Substitutions in a nanobody against a Pirellulaceae protein

The target was a carboxypeptidase regulatory-like domain-containing protein from Pirellulaceae. Its site combined strands bearing aromatic and charged side chains with neighbouring loops.

Target sequence: MLPRIWLILLVASSAISLGCTQENSEPTRVDVSGEVMIDGKPLPKGFIYFKTIAEGVIDSTEIVDGKYAGQVEPGSRRVEIVAYRPVSGGTPGMDASEENYIPTKYNLESELTADVLTTGPNTFQFEVTSK

Starting nanobody: EVQLVESGGGLVQPGGSLTLSCAASGSSFRMYSFAWYRQAPGKKRELVAGILPFGSTSYMDSVKGRFTISRDNAKNSVYLQMNSLRAEDTAVYYCAARVNYESINSDDWDYWGQGTLVTVSS

Predicted starting complex, target first:
Amino acid sequence: MLPRIWLILLVASSAISLGCTQENSEPTRVDVSGEVMIDGKPLPKGFIYFKTIAEGVIDSTEIVDGKYAGQVEPGSRRVEIVAYRPVSGGTPGMDASEENYIPTKYNLESELTADVLTTGPNTFQFEVTSK
Amino acid sequence: EVQLVESGGGLVQPGGSLTLSCAASGSSFRMYSFAWYRQAPGKKRELVAGILPFGSTSYMDSVKGRFTISRDNAKNSVYLQMNSLRAEDTAVYYCAARVNYESINSDDWDYWGQGTLVTVSS
């Protein structure tokens, strides 16, 4: 009786090789790139999110000197942009911290979108304002 | 919204180490800033360490070099590694979260855990 149960466990040990069969179930990510401007100038450093809220899918990449490039899932994506600066005045007894200075209309309340295509090209430009 | 559950508290000797965990449930973990607070008996709750969505950290002076805050976006968890523990580190430790807005003061956190007790004594 018990020897037959151990054979089932050996089949479960073979499941390590099942990790190699995931290629068909994993979403393909495609290249995106573009520029982000703040008040008409390149955003020096920040982060851009590509979200599919209904599915909880979030892809992100860094913005450097107004440019970003990364890989994201294709589809109609909600775009959110944030950037951080040192907090003026700080908290006594603590080292410096940072705060997001991009208005909520470009992140928490964003209506920005990107229609990411499976075949590309996927280049999206965004203009944000500090106010 | 997010719900936060701390774990890992306990009794430890001076000079010892302990790792606190904060499990976050809910959506959008990657957009949240997190902090560890602590409150010792008879004292005000104080900010210990904070971490931004992309990993920038901040520490109170008395724990800098001994404590390390970190986050694991794949596990939706935040950690506080506490080394070289001292009796004055005895407190209830709380995990807190907020969406990172431009104007957030130290006591304007949206979500709080229940706390986990750390006792440092011989």
């Amino acid at each position: 009786m018990l020897p037959r149960i151990w054979l089932i466990l050996l089949v479960a040990s073979s499941a390590i090789s099942l990790g190699c069969t995931q290629e068909n179930s994993e979403p393909t990510r495609v290249d995106v790139s573009g520029e982000v401007m703040i008040d008409g100038k390149p955003l020096p450093k920040g982060f851009i999110y590509f979200k599919t809220i209904a599915e909880g899918v979030i892809d992100s990449t860094e913005i450097v000197d107004g440019k970003y490039a990364g890989q994201v899932e294709p589809g109609s994506r909600r775009v959110e942009i944030v950037a951080y600066r040192p907090v003026s005045g700080g908290t006594p007894g603590m080292d410096a911290s940072e705060e997001n200075y991009i208005p909520t209309k470009y992140n928490l309340e964003s209506e920005l979108t990107a229609d990411v295509l499976t075949t590309g090209p996927n280049t999206f430009q965004f203009e944000v304002t500090s106010k | 919204e997010v719900q936060l559950v701390e774990s890992g508290g306990g009794l430890v000797q001076p000079g010892g180490s302990l790792t606190l965990s904060c499990a976050a449930s809910g959506s959008s973990f990657r957009m949240y800033s997190f902090a560890w607070y602590r409150q010792a008996p008879g004292k005000k709750r104080e900010l210990v360490a904070g971490i931004l969505p992309f990993g920038s950290t901040s520490y109170m002076d008395s724990v800098k070099g001994r404590f390390t805050i970190s986050r694991d976006n794949a596990k939706n968890s935040v950690y506080l590694q506490m080394n070289s523990l001292r009796a004055e580190d005895t407190a209830v430790y709380y995990c807190a979260a907020r969406v990172n807005y431009e104007s957030i003061n130290s006591d304007d956190w949206d979500y709080w855990g229940q706390g986990t007790l750390v006792t440092v004594s011989s």

All structures and binding outcomes were computed, and none was measured experimentally. Numbering is sequential along each chain and follows no antibody scheme.

1. The first substitution, F54W, replaced a CDR2 phenylalanine that lay against target Phe47, Tyr49 and Ser60. The variant was predicted to bind worse than the start. It had no reliable pose, perhaps because the larger indole did not fit that aromatic patch.

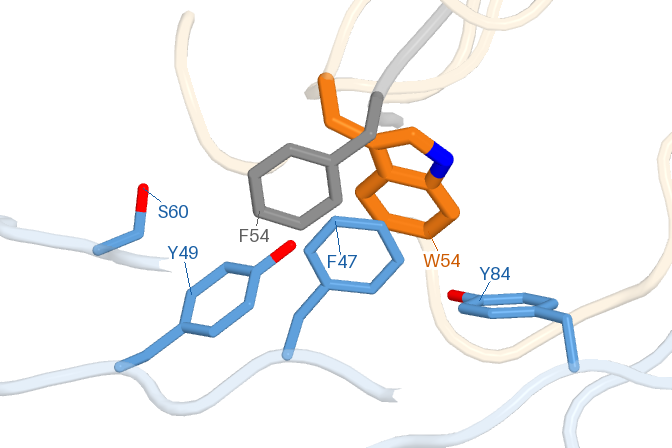
F54W near target Phe47, Tyr49 and Ser60, with the old side chain gray, the new one orange and target residues blue. These views use one predicted model apiece and draw its polar contacts as dashes; the description keeps to bonds found in a majority of the models.

2. S58G removed a CDR2 serine that hydrogen-bonded to target Asp95 and rested on Ser97. Predicted binding worsened, and the placement became uncertain. Losing the hydroxyl or loosening the backbone may have weakened the hold on this target loop.

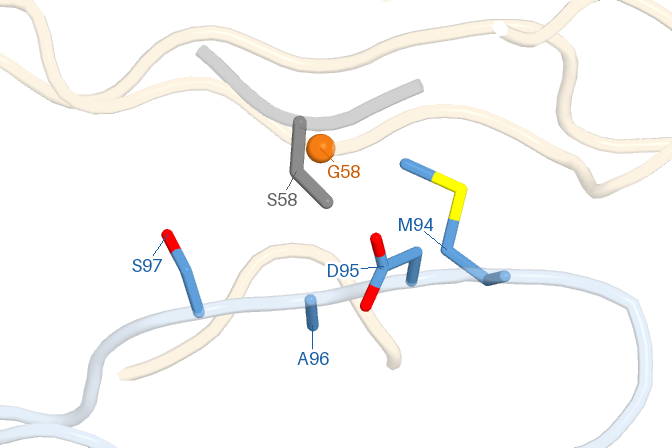
S58G beside target Met94, Asp95 and Ser97.

3. L52D put a carboxylate where a CDR2 leucine met target Tyr84 and Glu98. This was predicted to bind worse, so the start remained the best design so far. No clear pose emerged, though repulsion from Glu98 was a plausible cause.

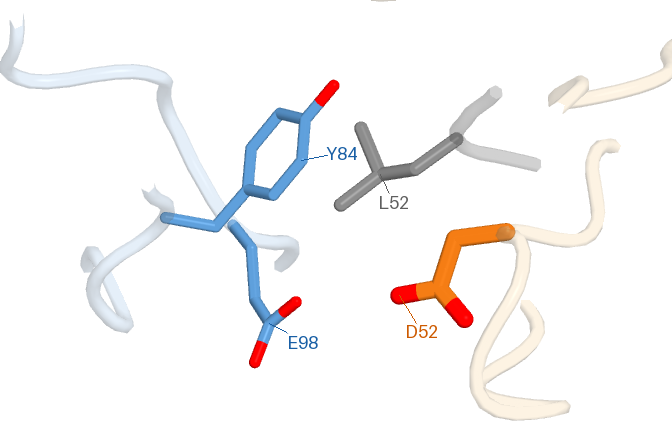
L52D beside target Tyr84 and Glu98.

4. E102D shortened a CDR3 side chain that grazed target Glu99 and Asn100. The variant was predicted to bind better and was carried forward. Binder Asp102 made no steady contact, but Ile104 gained a backbone hydrogen bond to target Ser97, suggesting an indirect effect through loop shape.

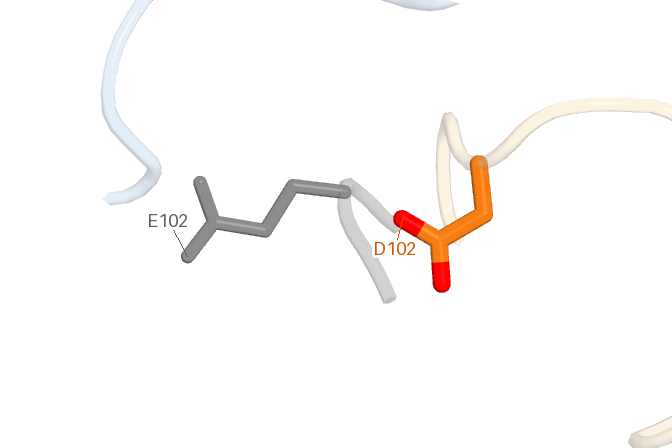
E102D, with no target residue close enough to draw.

5. F54Y added a hydroxyl to the ring lying on target Phe47, Tyr49 and Ser60. It was predicted to bind worse than the step 4 design. The pose shifted, and Tyr54 hydrogen-bonded to target Glu80 while touching Tyr49, Val82 and Asn107. Binder Arg30 paired with target Glu80 but neared the positive Lys51 and Arg78, and binder Tyr101 lost its contacts with target Glu80 and Val82. These costs may have outweighed the gains.

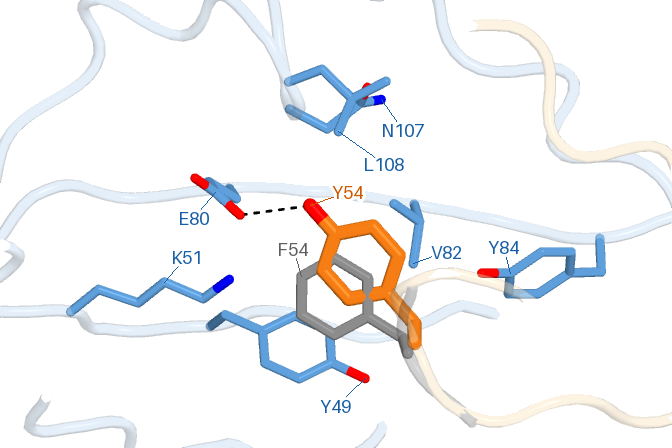
F54Y among target Tyr49, Glu80, Val82 and Asn107.

6. M31L + F54Y + S103Y combined that tyrosine with changes to CDR1 Met31, which touched target Lys51 and Ile58, and CDR3 Ser103, which touched target Glu99. The combination was predicted to bind worse. Without a dependable pose, contacts could not explain why.

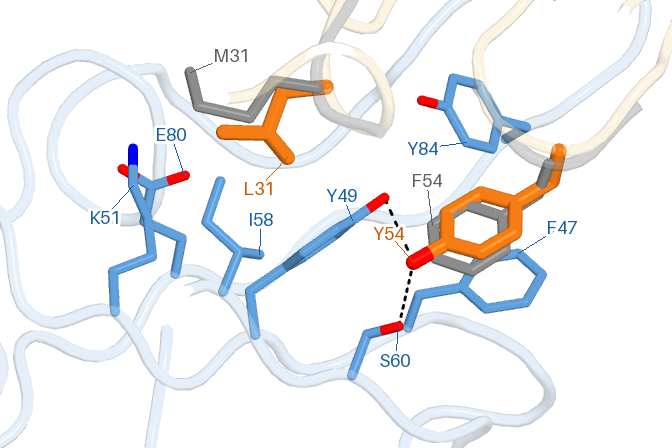
F54Y and M31L near target Phe47, Tyr49, Lys51 and Ile58.

7. R30I + Y101K + I104T altered CDR1 and CDR3. Arg30 only brushed the target, Tyr101 hydrogen-bonded to target Glu80 and contacted Val82, Asn100, Asn107 and Leu108, and the binder's Ile104 backbone bonded to target Ser97. Predicted binding was far worse, with no settled pose. Losing the well-connected tyrosine was a possible cause, though not isolated.

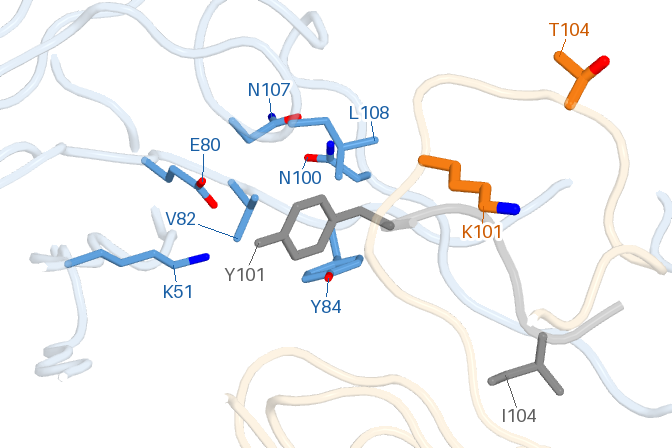
Y101K and I104T near target Glu80, Val82 and Leu108.

8. R30L + S58V + Y59S changed the lightly engaged Arg30 and two CDR2 residues hydrogen-bonded to target Asp95, Tyr59 through its backbone. The variant was predicted to bind far worse and could not be placed reliably. Together, the substitutions may have disturbed the pairing with that loop.

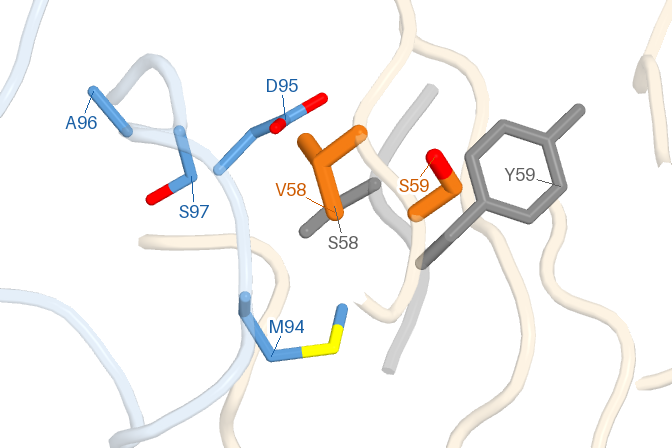
S58V and Y59S beside target Met94, Asp95 and Ser97.

9. F54M + S56R + I104L replaced the ring on target Phe47 and Tyr49, a CDR2 serine hydrogen-bonded to target Glu98, and the isoleucine bonded to target Ser97. Binding was predicted to be far worse. The pose was unresolved, possibly because flexible methionine could not stand in for a flat ring.

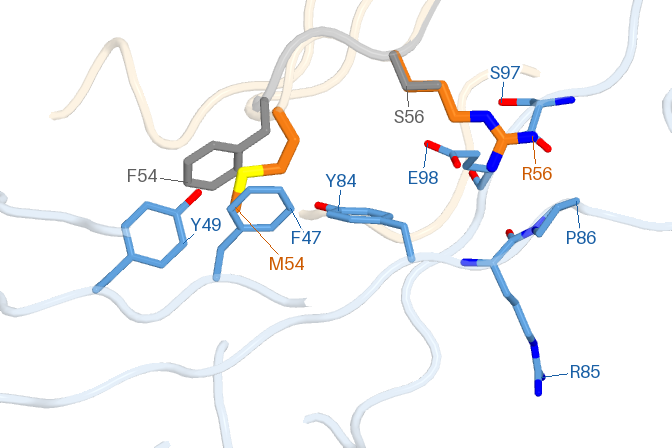
F54M and S56R near target Phe47, Tyr49, Tyr84 and Glu98.

10. F54Y + S56R + N100L changed the same two CDR2 residues and the binder's CDR3 Asn100, which grazed target Leu108. Predicted to bind far better, this became the best design so far. In a shifted pose, Tyr54 hydrogen-bonded to target Glu80 and nestled among Tyr49, Val82, Asn107 and Leu108. Binder Arg56 lay on target Tyr84 and formed a salt bridge with Glu98, while binder Leu100 and Pro53 met target Leu108. Since F54Y had lost alone and S56R in other company, the gain probably depended on the combination, although N100L was never tried separately.

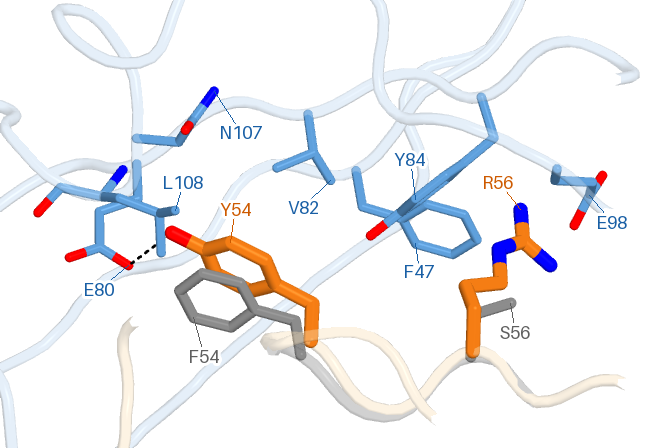
F54Y and S56R among target Glu80, Val82, Tyr84 and Glu98.

11. P53W + Y54R + N105I replaced the proline on target Leu108, the tyrosine bonded to target Glu80, and a CDR3 asparagine skimming target Thr91 and Ser97. Against the step 10 design, it was predicted to bind far worse. No trustworthy pose remained, and added bulk or loss of the tyrosine may have spoiled the fit of CDR2.

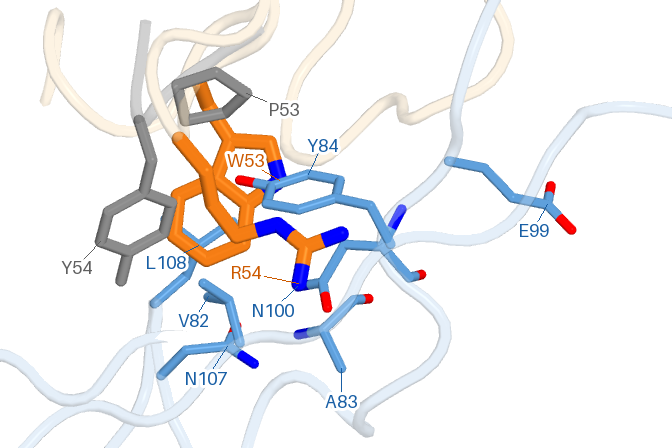
Y54R and P53W near target Val82, Tyr84 and Leu108.

12. Y54L exchanged only the tyrosine that bonded to target Glu80 and lay on Tyr49 and Val82. Predicted binding fell sharply, leaving the pose undefined. Hydrophobicity alone was apparently insufficient, as leucine offers neither a ring nor a hydroxyl.

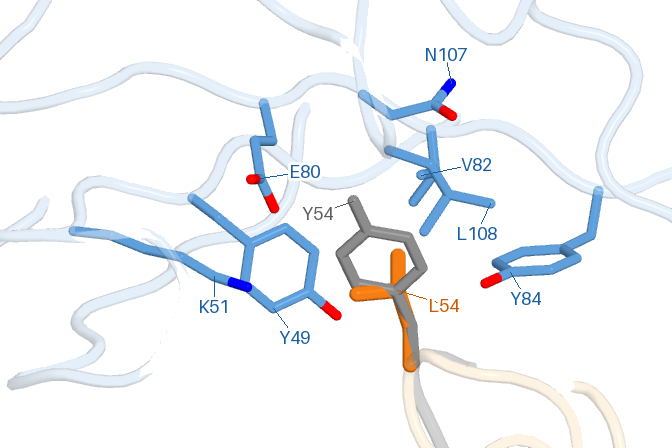
Y54L among target Tyr49, Glu80 and Val82.

13. R30S + M31L + L52G changed an arginine that bonded to the backbone of target Leu108 but sat near Arg78, a methionine on target Leu108, and a leucine on target Tyr84. The variant was predicted to bind better, and all three substitutions were kept. Ser30 grazed target Leu108, Leu31 rested against it, and Gly52 made no steady contact. Relief of charge repulsion may have helped, and the leucine at 52 seemed dispensable in this pose.

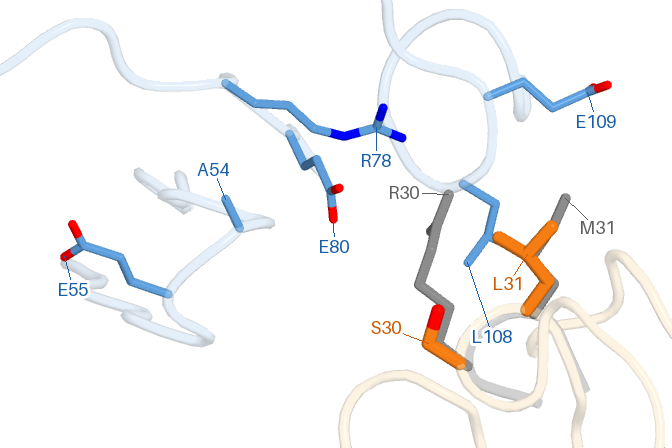
R30S and M31L near target Arg78, Leu108 and Glu109.

14. P53F + S106N + D107M replaced the proline on target Leu108 and two CDR3 residues without steady target contacts. It was predicted to bind far worse than the step 13 design. With no credible pose to inspect, altered loop shape was only a guess at the cause.

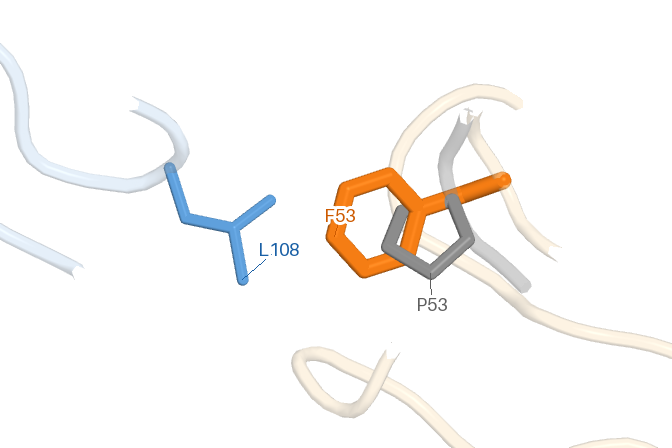
P53F beside target Leu108.

15. L100G removed the CDR3 side chain lying on target Leu108 and Glu109. The result was far worse predicted binding. Gly100 scarcely reached Leu108, and binder Asp102 lost the hydrogen bonds and packing it had by then formed with target Asn100. The leucine probably both covered a hydrophobic spot and positioned CDR3.

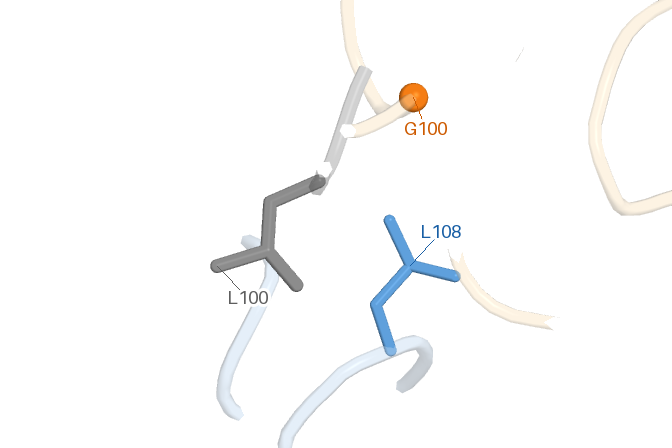
L100G beside target Leu108.

16. S30D + Y54V + S103T changed the serine near target Leu108, the tyrosine bonded to target Glu80, and the serine on target Glu99. This was predicted to bind far worse. The pose moved: Asp30 paired with target Lys51 but approached Glu80, Val54 touched only target Phe47, and Thr103 bonded to target Ser97. Binder Pro53 and Arg56 lost their contacts, which the new ones apparently could not replace.

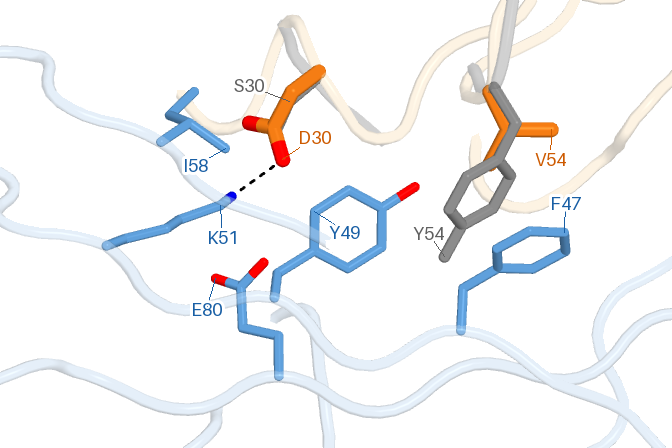
Y54V and S30D near target Phe47, Lys51, Ile58 and Glu80.

17. Y54E + S58G + D102R replaced the same tyrosine, a serine now only brushing the target's Asp95 loop, and the aspartate hydrogen-bonded to target Tyr84 and Asn100. Binding was predicted to be far worse, with no convincing pose. A carboxylate facing target Glu80 and loss of the aspartate's bonds could both have contributed.

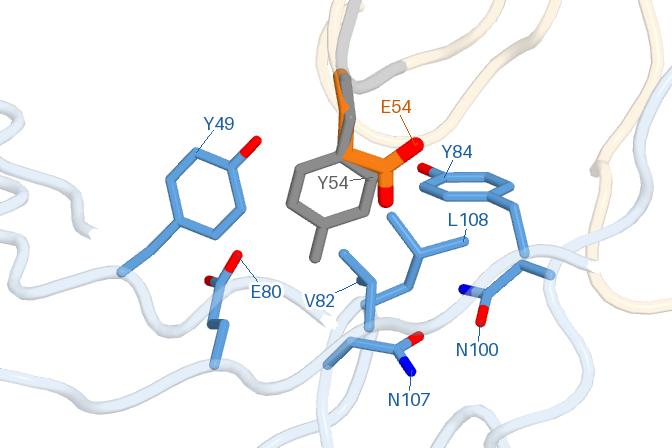
Y54E among target Tyr49, Glu80 and Val82.

18. S30G + R56K + Y59D altered the serine grazing target Leu108, the arginine on target Tyr84 and Glu98, and the tyrosine whose backbone paired with target Asp95. The variant was predicted to bind far worse, and its placement was uncertain. Lysine may have packed less well than arginine's flat guanidinium group, or target Asp95 may have repelled the new aspartate.

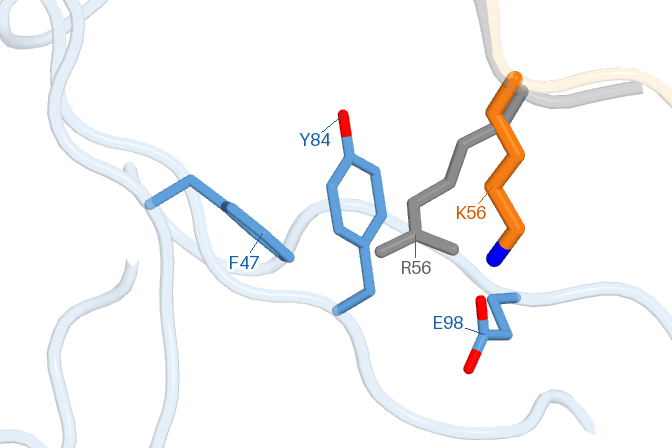
R56K near target Phe47, Tyr84 and Glu98.

The best design overall came from step 13 and carried R30S + M31L + L52G + F54Y + S56R + N100L + E102D. It was predicted to bind far better than the start, with a confidently modelled interface.

Final nanobody: EVQLVESGGGLVQPGGSLTLSCAASGSSFSLYSFAWYRQAPGKKRELVAGIGPYGRTSYMDSVKGRFTISRDNAKNSVYLQMNSLRAEDTAVYYCAARVLYDSINSDDWDYWGQGTLVTVSS

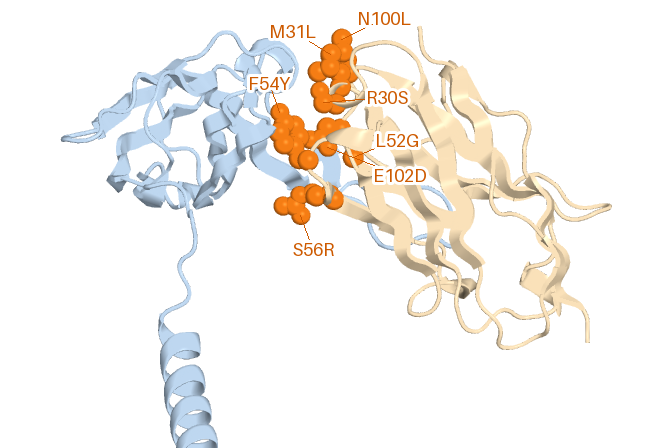
The final complex, with the target pale blue, the binder pale orange and side chains differing from the start as orange spheres.

The predictions favored three binder side chains together: Tyr54, with its ring by target Tyr49 and Val82 and a hydrogen bond to Glu80; Arg56, spanning target Tyr84 and Glu98; and hydrophobic Leu100 on target Leu108. Binder Leu31 and Pro53 also covered that leucine, while the short, polar Asp102 bonded to target Tyr84 and Asn100. From the start, the target's Gly93 to Asp95 loop was held by binder Leu47, the backbones of Tyr59 and Asp61, and a salt bridge from Lys64. Small residues were accepted at binder positions 30 and 52 in the final pose.

The predictions disfavored non-aromatic residues at binder position 54, glycine at 100 and, in the starting design, tryptophan at 54, aspartate at 52 or glycine at 58. Combinations replacing Pro53 or Tyr59 also fared poorly, although neither position was changed alone.